Biochemist: What surface does this minibinder cover on its target, an OmpH family outer membrane protein from Bacteroidota?

The target is: MKPTVVTLFLFFCLSAVSFGQRFGYIDTQVILEKMPEYQEAEKELDRLAMNWQNEIDQMKKQLDSLKENYQAEEILLTPELKKEYLAEIKLKEDELREFQSNTFGYEGLLFLKRQELMKPIQDKLFKAAEKVAKQKKLSIVFDKAGDLVMLYTDPRHNYTDYVLEELGLGDPADTPR

The starting binder is: MSKRRLTKEEIKKIAEEAKDLLEFMRLLIRFYKEGRITAKELFKYLDENYDLFEEYFEKKYKQ

Here is the predicted structure of the unmutated complex.
Amino acid sequence: MKPTVVTLFLFFCLSAVSFGQRFGYIDTQVILEKMPEYQEAEKELDRLAMNWQNEIDQMKKQLDSLKENYQAEEILLTPELKKEYLAEIKLKEDELREFQSNTFGYEGLLFLKRQELMKPIQDKLFKAAEKVAKQKKLSIVFDKAGDLVMLYTDPRHNYTDYVLEELGLGDPADTPR
Amino acid sequence: MSKRRLTKEEIKKIAEEAKDLLEFMRLLIRFYKEGRITAKELFKYLDENYDLFEEYFEKKYKQ
């Protein structure tokens, strides 16, 4: 095999490898904000948070009233009755703390509800992004809204609008011609 | 050792025997963490049994 033929073959092979390493990025935050399911999930989470905060506020108000009543009566109480009053106040404080922990606390109900609502939405977004990646022959798709800091991205590698179109959320006025 | 999944009937009995919403919430969260109910089931059971405890809050905190 002549040296010139081997050199041409190696150059051709290197060029072919280059075509197989395409990448792109999407902005999942932009996509999520346009998804009706995401908008509905945010409304449900806001409703639950507001309802639980209202319950907390009522428990605080009632606890404050109990403390005020104790302060007004304290001088008239025996040591045994003071102990019973303080035990009731402590019980109500513990109930308030537990309710706050159960709702807004670490791995509480608000956190669990968010995970439940977001899982099918993220799955739908991922499937649309995967379909676009296969159609556009992308080896890698980065999430611009993710933890990776992207200081510069070329708009020609932005596939957000393609994912929006796959989800049926594209703006017809924005669709390329 | 994995624990058995809980049925709707078992949860209903637990709700009827719970002293208050706080205890019921605590039990549901524990059952979820133990894998005995799913997150979807947790919220379904909470919604379905919330009325058993609504009157309790009104009596306990509005008297």

Structural biologist: A mostly helical patch, where the target's hydrophobic Phe99, Leu109 and Leu112 lie among charged residues such as Glu95 and Glu98. The binder covers it with helices 2 and 3. All structures and outcomes here are model predictions, so experiments could show something different.

Biochemist: The first candidate has binder mutations L21G, L22G and K60R. What do they replace?

Structural biologist: In helix 2, Leu21 grazes target Phe99, while Leu22 rests against Glu95 and Phe99. Lys60, in helix 3, just reaches target Gln62. The modelled interaction gets weaker, with no reliable binding pose. Two glycines may loosen the helix, but the mutations' effects can't be separated.

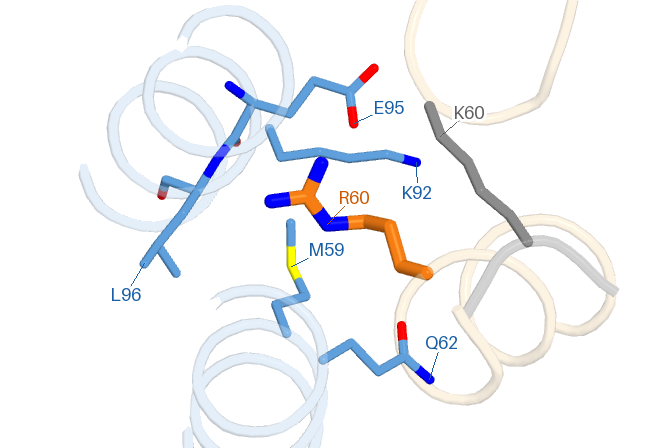
K60R near target Gln62, Lys92 and Glu95, with the old side chain gray, the new one orange and target residues blue. Here and below, any dashes link polar atoms that lie close in one sampled model; the text counts only contacts that most of the models share.

Biochemist: What about R26Y, F43E and Y61F?

Structural biologist: Arg26 forms a salt bridge with target Glu98. In helix 3, Phe43 lies against target Leu109, Leu112 and Lys113, and Tyr61 skims Gln62 and Lys92. The combination is predicted to be damaging. No dependable pose emerges; putting a carboxylate against leucines is one plausible cost.

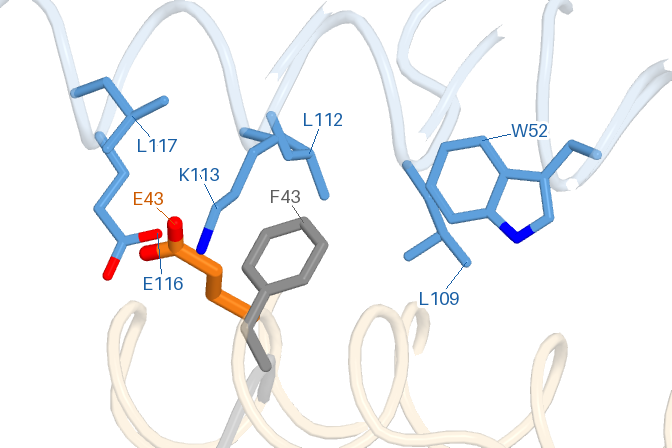
F43E beside target Leu109, Leu112 and Lys113.

Biochemist: And D20E, Y32F and A39T?

Structural biologist: The binder's loop residue Asp20 sits near the like-charged target Glu95, Tyr32 leans on target Leu112, and Ala39 brushes Glu116. This candidate is less likely to bind, by the model. Its placement is uncertain, and the contacts don't explain why such modest changes matter.

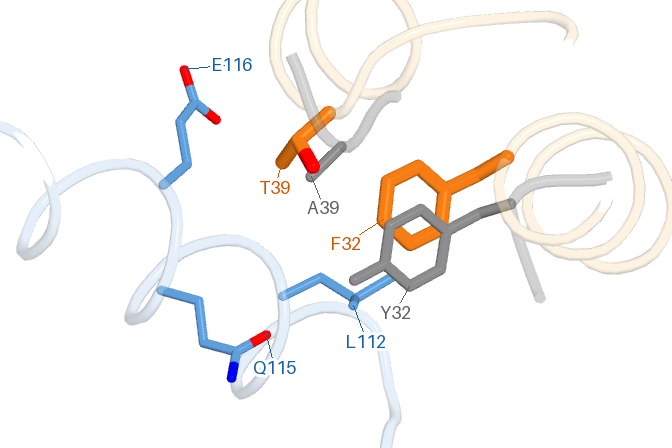
A39T and Y32F near target Leu112, Gln115 and Glu116.

Biochemist: Suppose D20E comes with M25S instead?

Structural biologist: Besides Asp20 near target Glu95, that changes Met25, which reaches from helix 2 to target Phe99 and Leu109. The modelled interaction weakens, leaving no trustworthy pose. Serine is probably too small and polar to span those residues, though D20E may contribute.

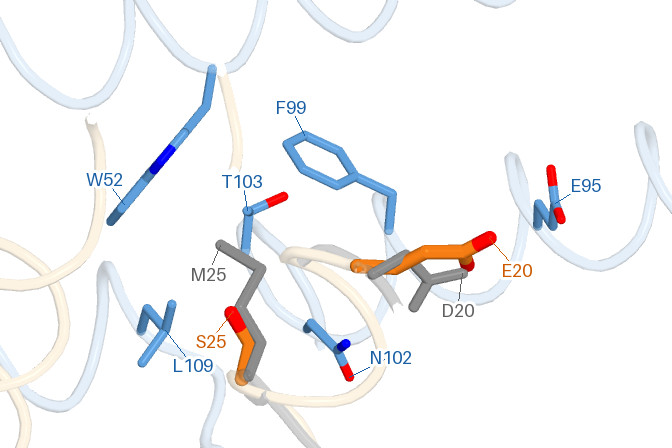
M25S and D20E with target Glu95, Phe99 and Leu109.

Biochemist: What does M25A do alone?

Structural biologist: It trims the side chain touching target Phe99 and Leu109 to a methyl group, which is predicted to be damaging. The binder has no clear placement. Since alanine suits helices, lost hydrophobic contact is the likely cause.

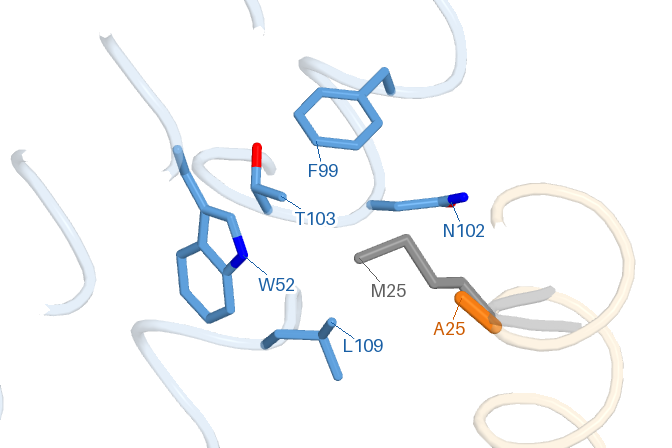
M25A near target Phe99, Asn102 and Leu109.

Biochemist: And L22V alone?

Structural biologist: Leu22 contacts target Glu95 and Phe99. With valine, the modelled interaction gets stronger, making this the best design so far. Val22 sits against target Glu98 and Phe99, with a backbone hydrogen bond to Asn102. Binder Met25 gains packing against Asn102, and Arg26 against Glu98. The shorter side chain may let helix 2 settle closer.

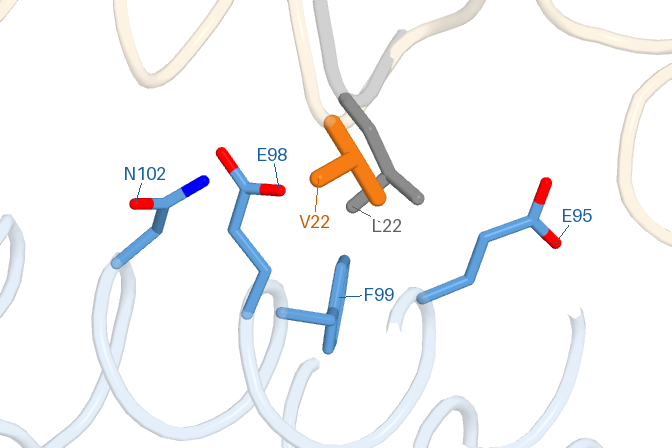
L22V among target Glu95, Glu98, Phe99 and Asn102.

Biochemist: Keeping Val22, what happens with L21G and K40N?

Structural biologist: Leu21 lightly touches target Phe99, while Lys40, in helix 3, meets target Glu116 through packing and a backbone hydrogen bond. Binding becomes far less likely, by the model, and the pose is unresolved. Both replacements favor helices less, which might contribute.

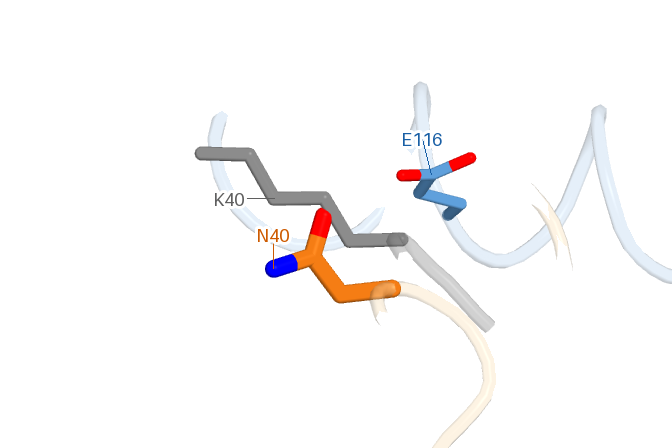
K40N beside target Glu116.

Biochemist: How about R26K, L42Q and F57Y?

Structural biologist: Arg26 pairs with target Glu98, Leu42 touches target Leu109, and Phe57 nestles against Glu55, Met59 and Phe99. The modelled interaction gets much weaker. Without a credible pose, I can only suggest that added polarity on helix 3, or lysine's shorter reach, is costly.

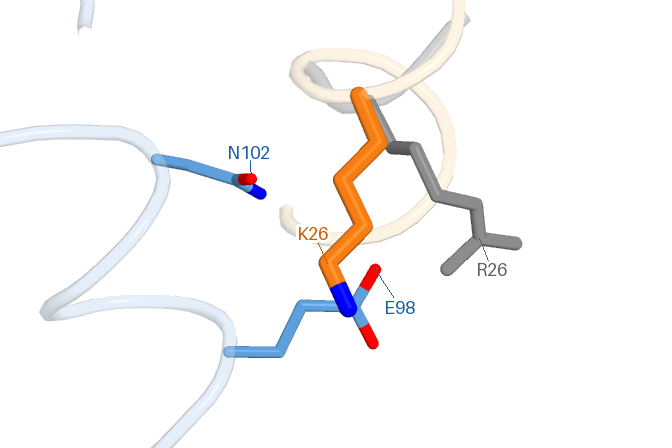
R26K with target Glu98 and Asn102.

Biochemist: What of I29Y with Y50N?

Structural biologist: Ile29, in helix 2, rests on target Asn102 and Leu109; Tyr50, in helix 3, grazes target Glu55. The pair is predicted to be damaging, and new contacts can't be assigned. Tyrosine might crowd the space that isoleucine fills, but neither mutation is isolated.

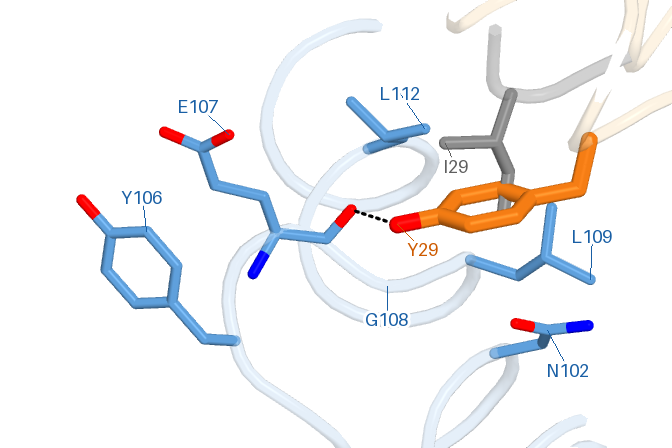
I29Y near target Asn102, Tyr106 and Leu109.

Biochemist: And V22N with Y56K?

Structural biologist: Val22 contacts target Glu98, Phe99 and Asn102, whereas Tyr56, in helix 3, only skims Glu95. By the model, this candidate is much less likely to bind. It has no settled pose. Polar asparagine may suit Phe99 poorly, and losing the tyrosine ring could also matter.

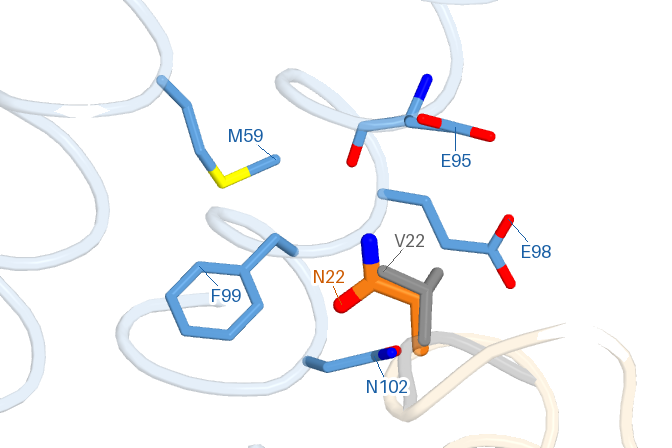
V22N beside target Glu98, Phe99 and Asn102.

Biochemist: What do K60R and Y61W do together?

Structural biologist: In the best design so far, Lys60 has a salt bridge to target Glu95 and a backbone hydrogen bond to Lys92. Tyr61 lies against target Met59, Gln62 and Lys92, hydrogen bonding to Glu95 and, through backbone, Gln62. The modelled interaction gets much stronger, so both mutations are carried forward. Arg60 keeps the backbone bond, bridges both Glu88 and Glu95, and lies along Lys92 and Glu95. Trp61 keeps tyrosine's packing partners and Glu95 hydrogen bond, and adds packing against Glu95. Arginine's broad charged group and the larger ring probably fit this region more fully.

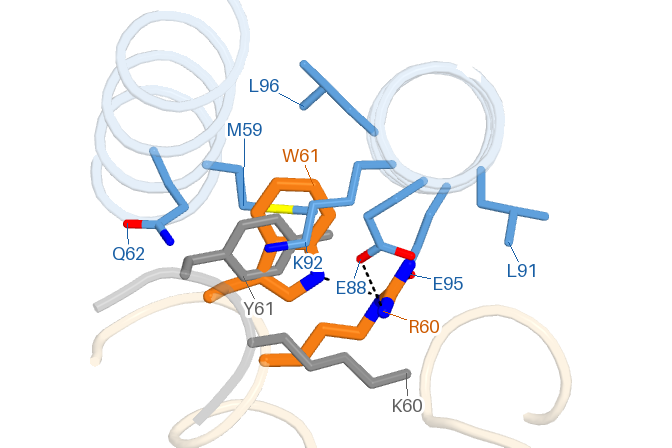
Y61W and K60R among target Met59, Gln62, Glu88, Lys92 and Glu95.

Biochemist: From there, what about R60W?

Structural biologist: Arg60 holds those salt bridges to target Glu88 and Glu95. Replacing it is predicted to be severely damaging, and no convincing pose remains. Tryptophan offers bulk without charge, which likely suits this acidic spot poorly.

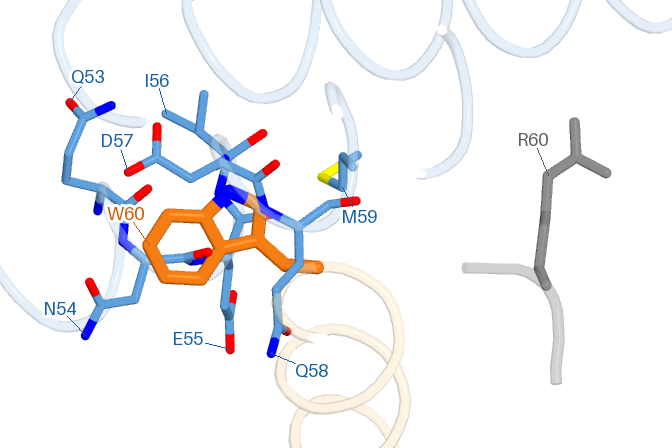
R60W with target Glu55, Gln58 and Met59.

Biochemist: And F31L, R60K and W61Y?

Structural biologist: Phe31, in helix 2, has no persistent target contact; Arg60 and Trp61 engage the target around Met59, Glu88 and Glu95. The modelled interaction becomes far weaker. Leu31 also lacks steady contact. Lys60 pairs with Glu95 but not Glu88, and sits near the like-charged Lys92. Tyr61 loses the packing against Glu95, and binder Lys33 loses its bridge to target Glu107. The two reversions seem the likeliest cause.

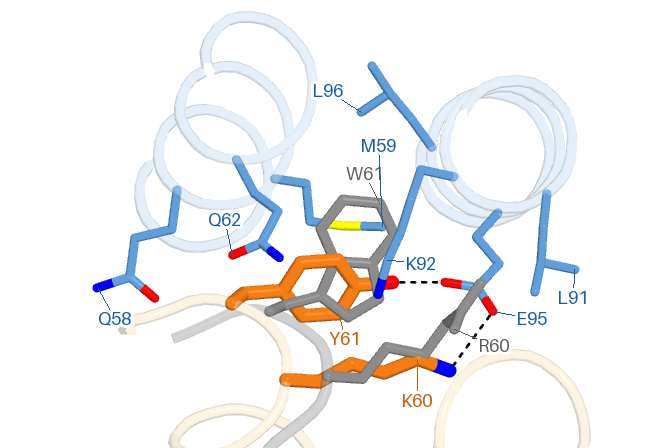
W61Y and R60K near target Met59, Gln62, Lys92 and Glu95.

Biochemist: What happens with Y32A, K40E and L42Q?

Structural biologist: Tyr32 and Leu42 cover target Leu112 and Leu109 respectively, and Lys40 now just brushes Glu116. The model makes binding far less likely and gives no reliable arrangement. Uncovering the leucines and placing an acid near Glu116 could both hurt.

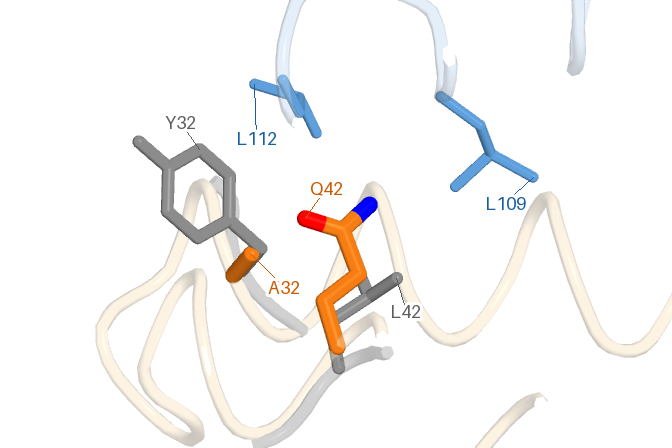
L42Q and Y32A with target Leu109 and Leu112.

Biochemist: How about R5K, L21G and V22L?

Structural biologist: Arg5, in a loop, makes no steady contact. Leu21 grazes target Phe99, and Val22 now touches Glu95, Glu98 and Phe99, with its backbone bond to Asn102. The set is predicted to be advantageous and becomes the best design so far. Lys5 and Gly21 make no lasting contacts; Leu22 keeps the packing without that bond. Binder Leu46 and Phe53 gain contact with target Leu109 and Phe99 respectively, and Tyr50 hydrogen bonds to target Trp52. Binder Asp20 no longer sits close to Glu95, although Lys33's salt bridge and Trp61's packing against Glu95 also go. The binder may be reseating itself. Gly21 appears in weaker candidates too, and valine earlier outperforms leucine, so context seems to matter.

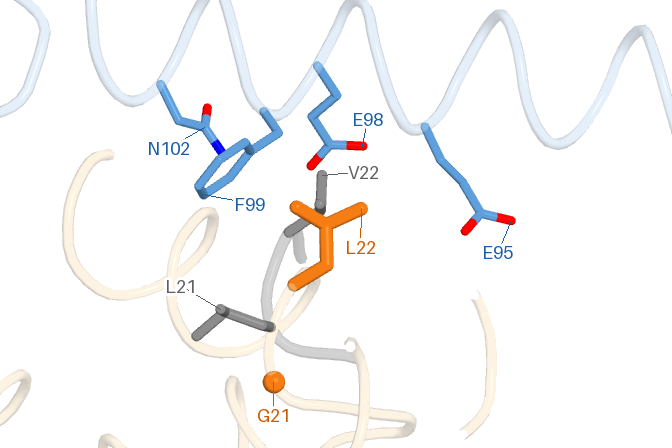
V22L and L21G near target Glu95, Glu98, Phe99 and Asn102.

Biochemist: On that background, what about A39N, K40R and W61R?

Structural biologist: Ala39 and Lys40 skim target Glu116, while Trp61 rests against Met59, Gln62 and Lys92. The modelled interaction gets much weaker. Asn39 touches target Leu112 and bonds to its backbone, Arg40 still skims Glu116, and Arg61 trades the ring's packing for a salt bridge to target Glu55. Among other shifts, binder Tyr50 and Phe53 lose their recent contacts. The new polar interactions apparently don't repay the lost aromatic ones.

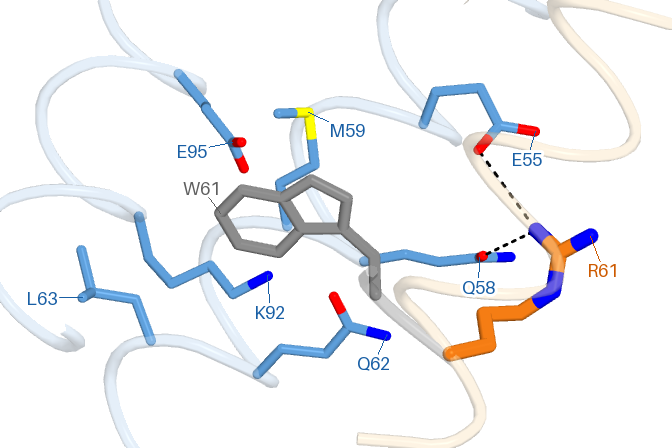
W61R among target Glu55, Met59, Gln62 and Lys92.

Biochemist: And W61Y by itself?

Structural biologist: That swaps the ring lying against target Met59, Gln62 and Lys92, and is predicted to be strongly damaging. Yet Tyr61 keeps those partners and adds a hydrogen bond to Glu95, while binder Arg60 shifts its packing from Lys92 to Glu95. These contacts don't explain so large a loss; perhaps tryptophan's broader ring fills the site better.

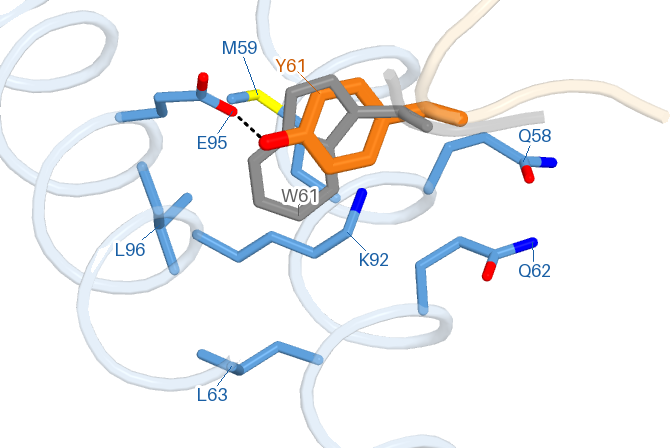
W61Y beside target Met59, Gln62, Lys92 and Glu95.

Biochemist: Which design comes out best overall?

Structural biologist: The one carrying R5K, L21G, K60R and Y61W, with position 22 back at leucine. By the model, it is far more likely to bind than the starting design, and its interface is confidently predicted.

Its sequence is: MSKRKLTKEEIKKIAEEAKDGLEFMRLLIRFYKEGRITAKELFKYLDENYDLFEEYFEKRWKQ

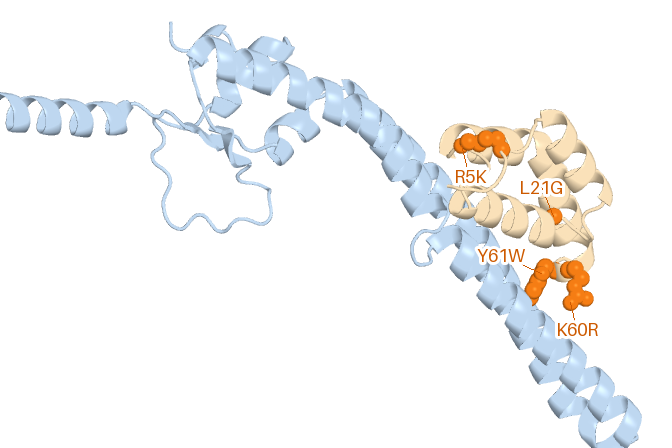
The whole final complex, with the target pale blue, the binder pale orange and side chains that differ from the start as orange spheres.

Biochemist: So what does this target want from a binder?

Structural biologist: The predictions favor arginine at binder position 60, reaching target Glu88 and Glu95, and tryptophan at 61, against Met59, Gln62 and Lys92. They also favor a long hydrophobic side chain at 25, spanning target Phe99 and Leu109, and leucine or valine at 22, depending on context. Single mutations inform each of these choices.

Less directly, they favor covering target Phe99, Leu109 and Leu112 with binder Ile29, Tyr32, Leu42, Phe43, Leu46 and Phe53, and target Met59 with Phe57. Binder Arg26, Tyr50 and Tyr56 supply polar links to target Glu98, Trp52 and Glu95 respectively. The predictions argue against shortening Met25, putting polar or charged groups into the hydrophobic face, or giving up Arg60's charge or Trp61's ring, even when a replacement offers a new hydrogen bond or salt bridge.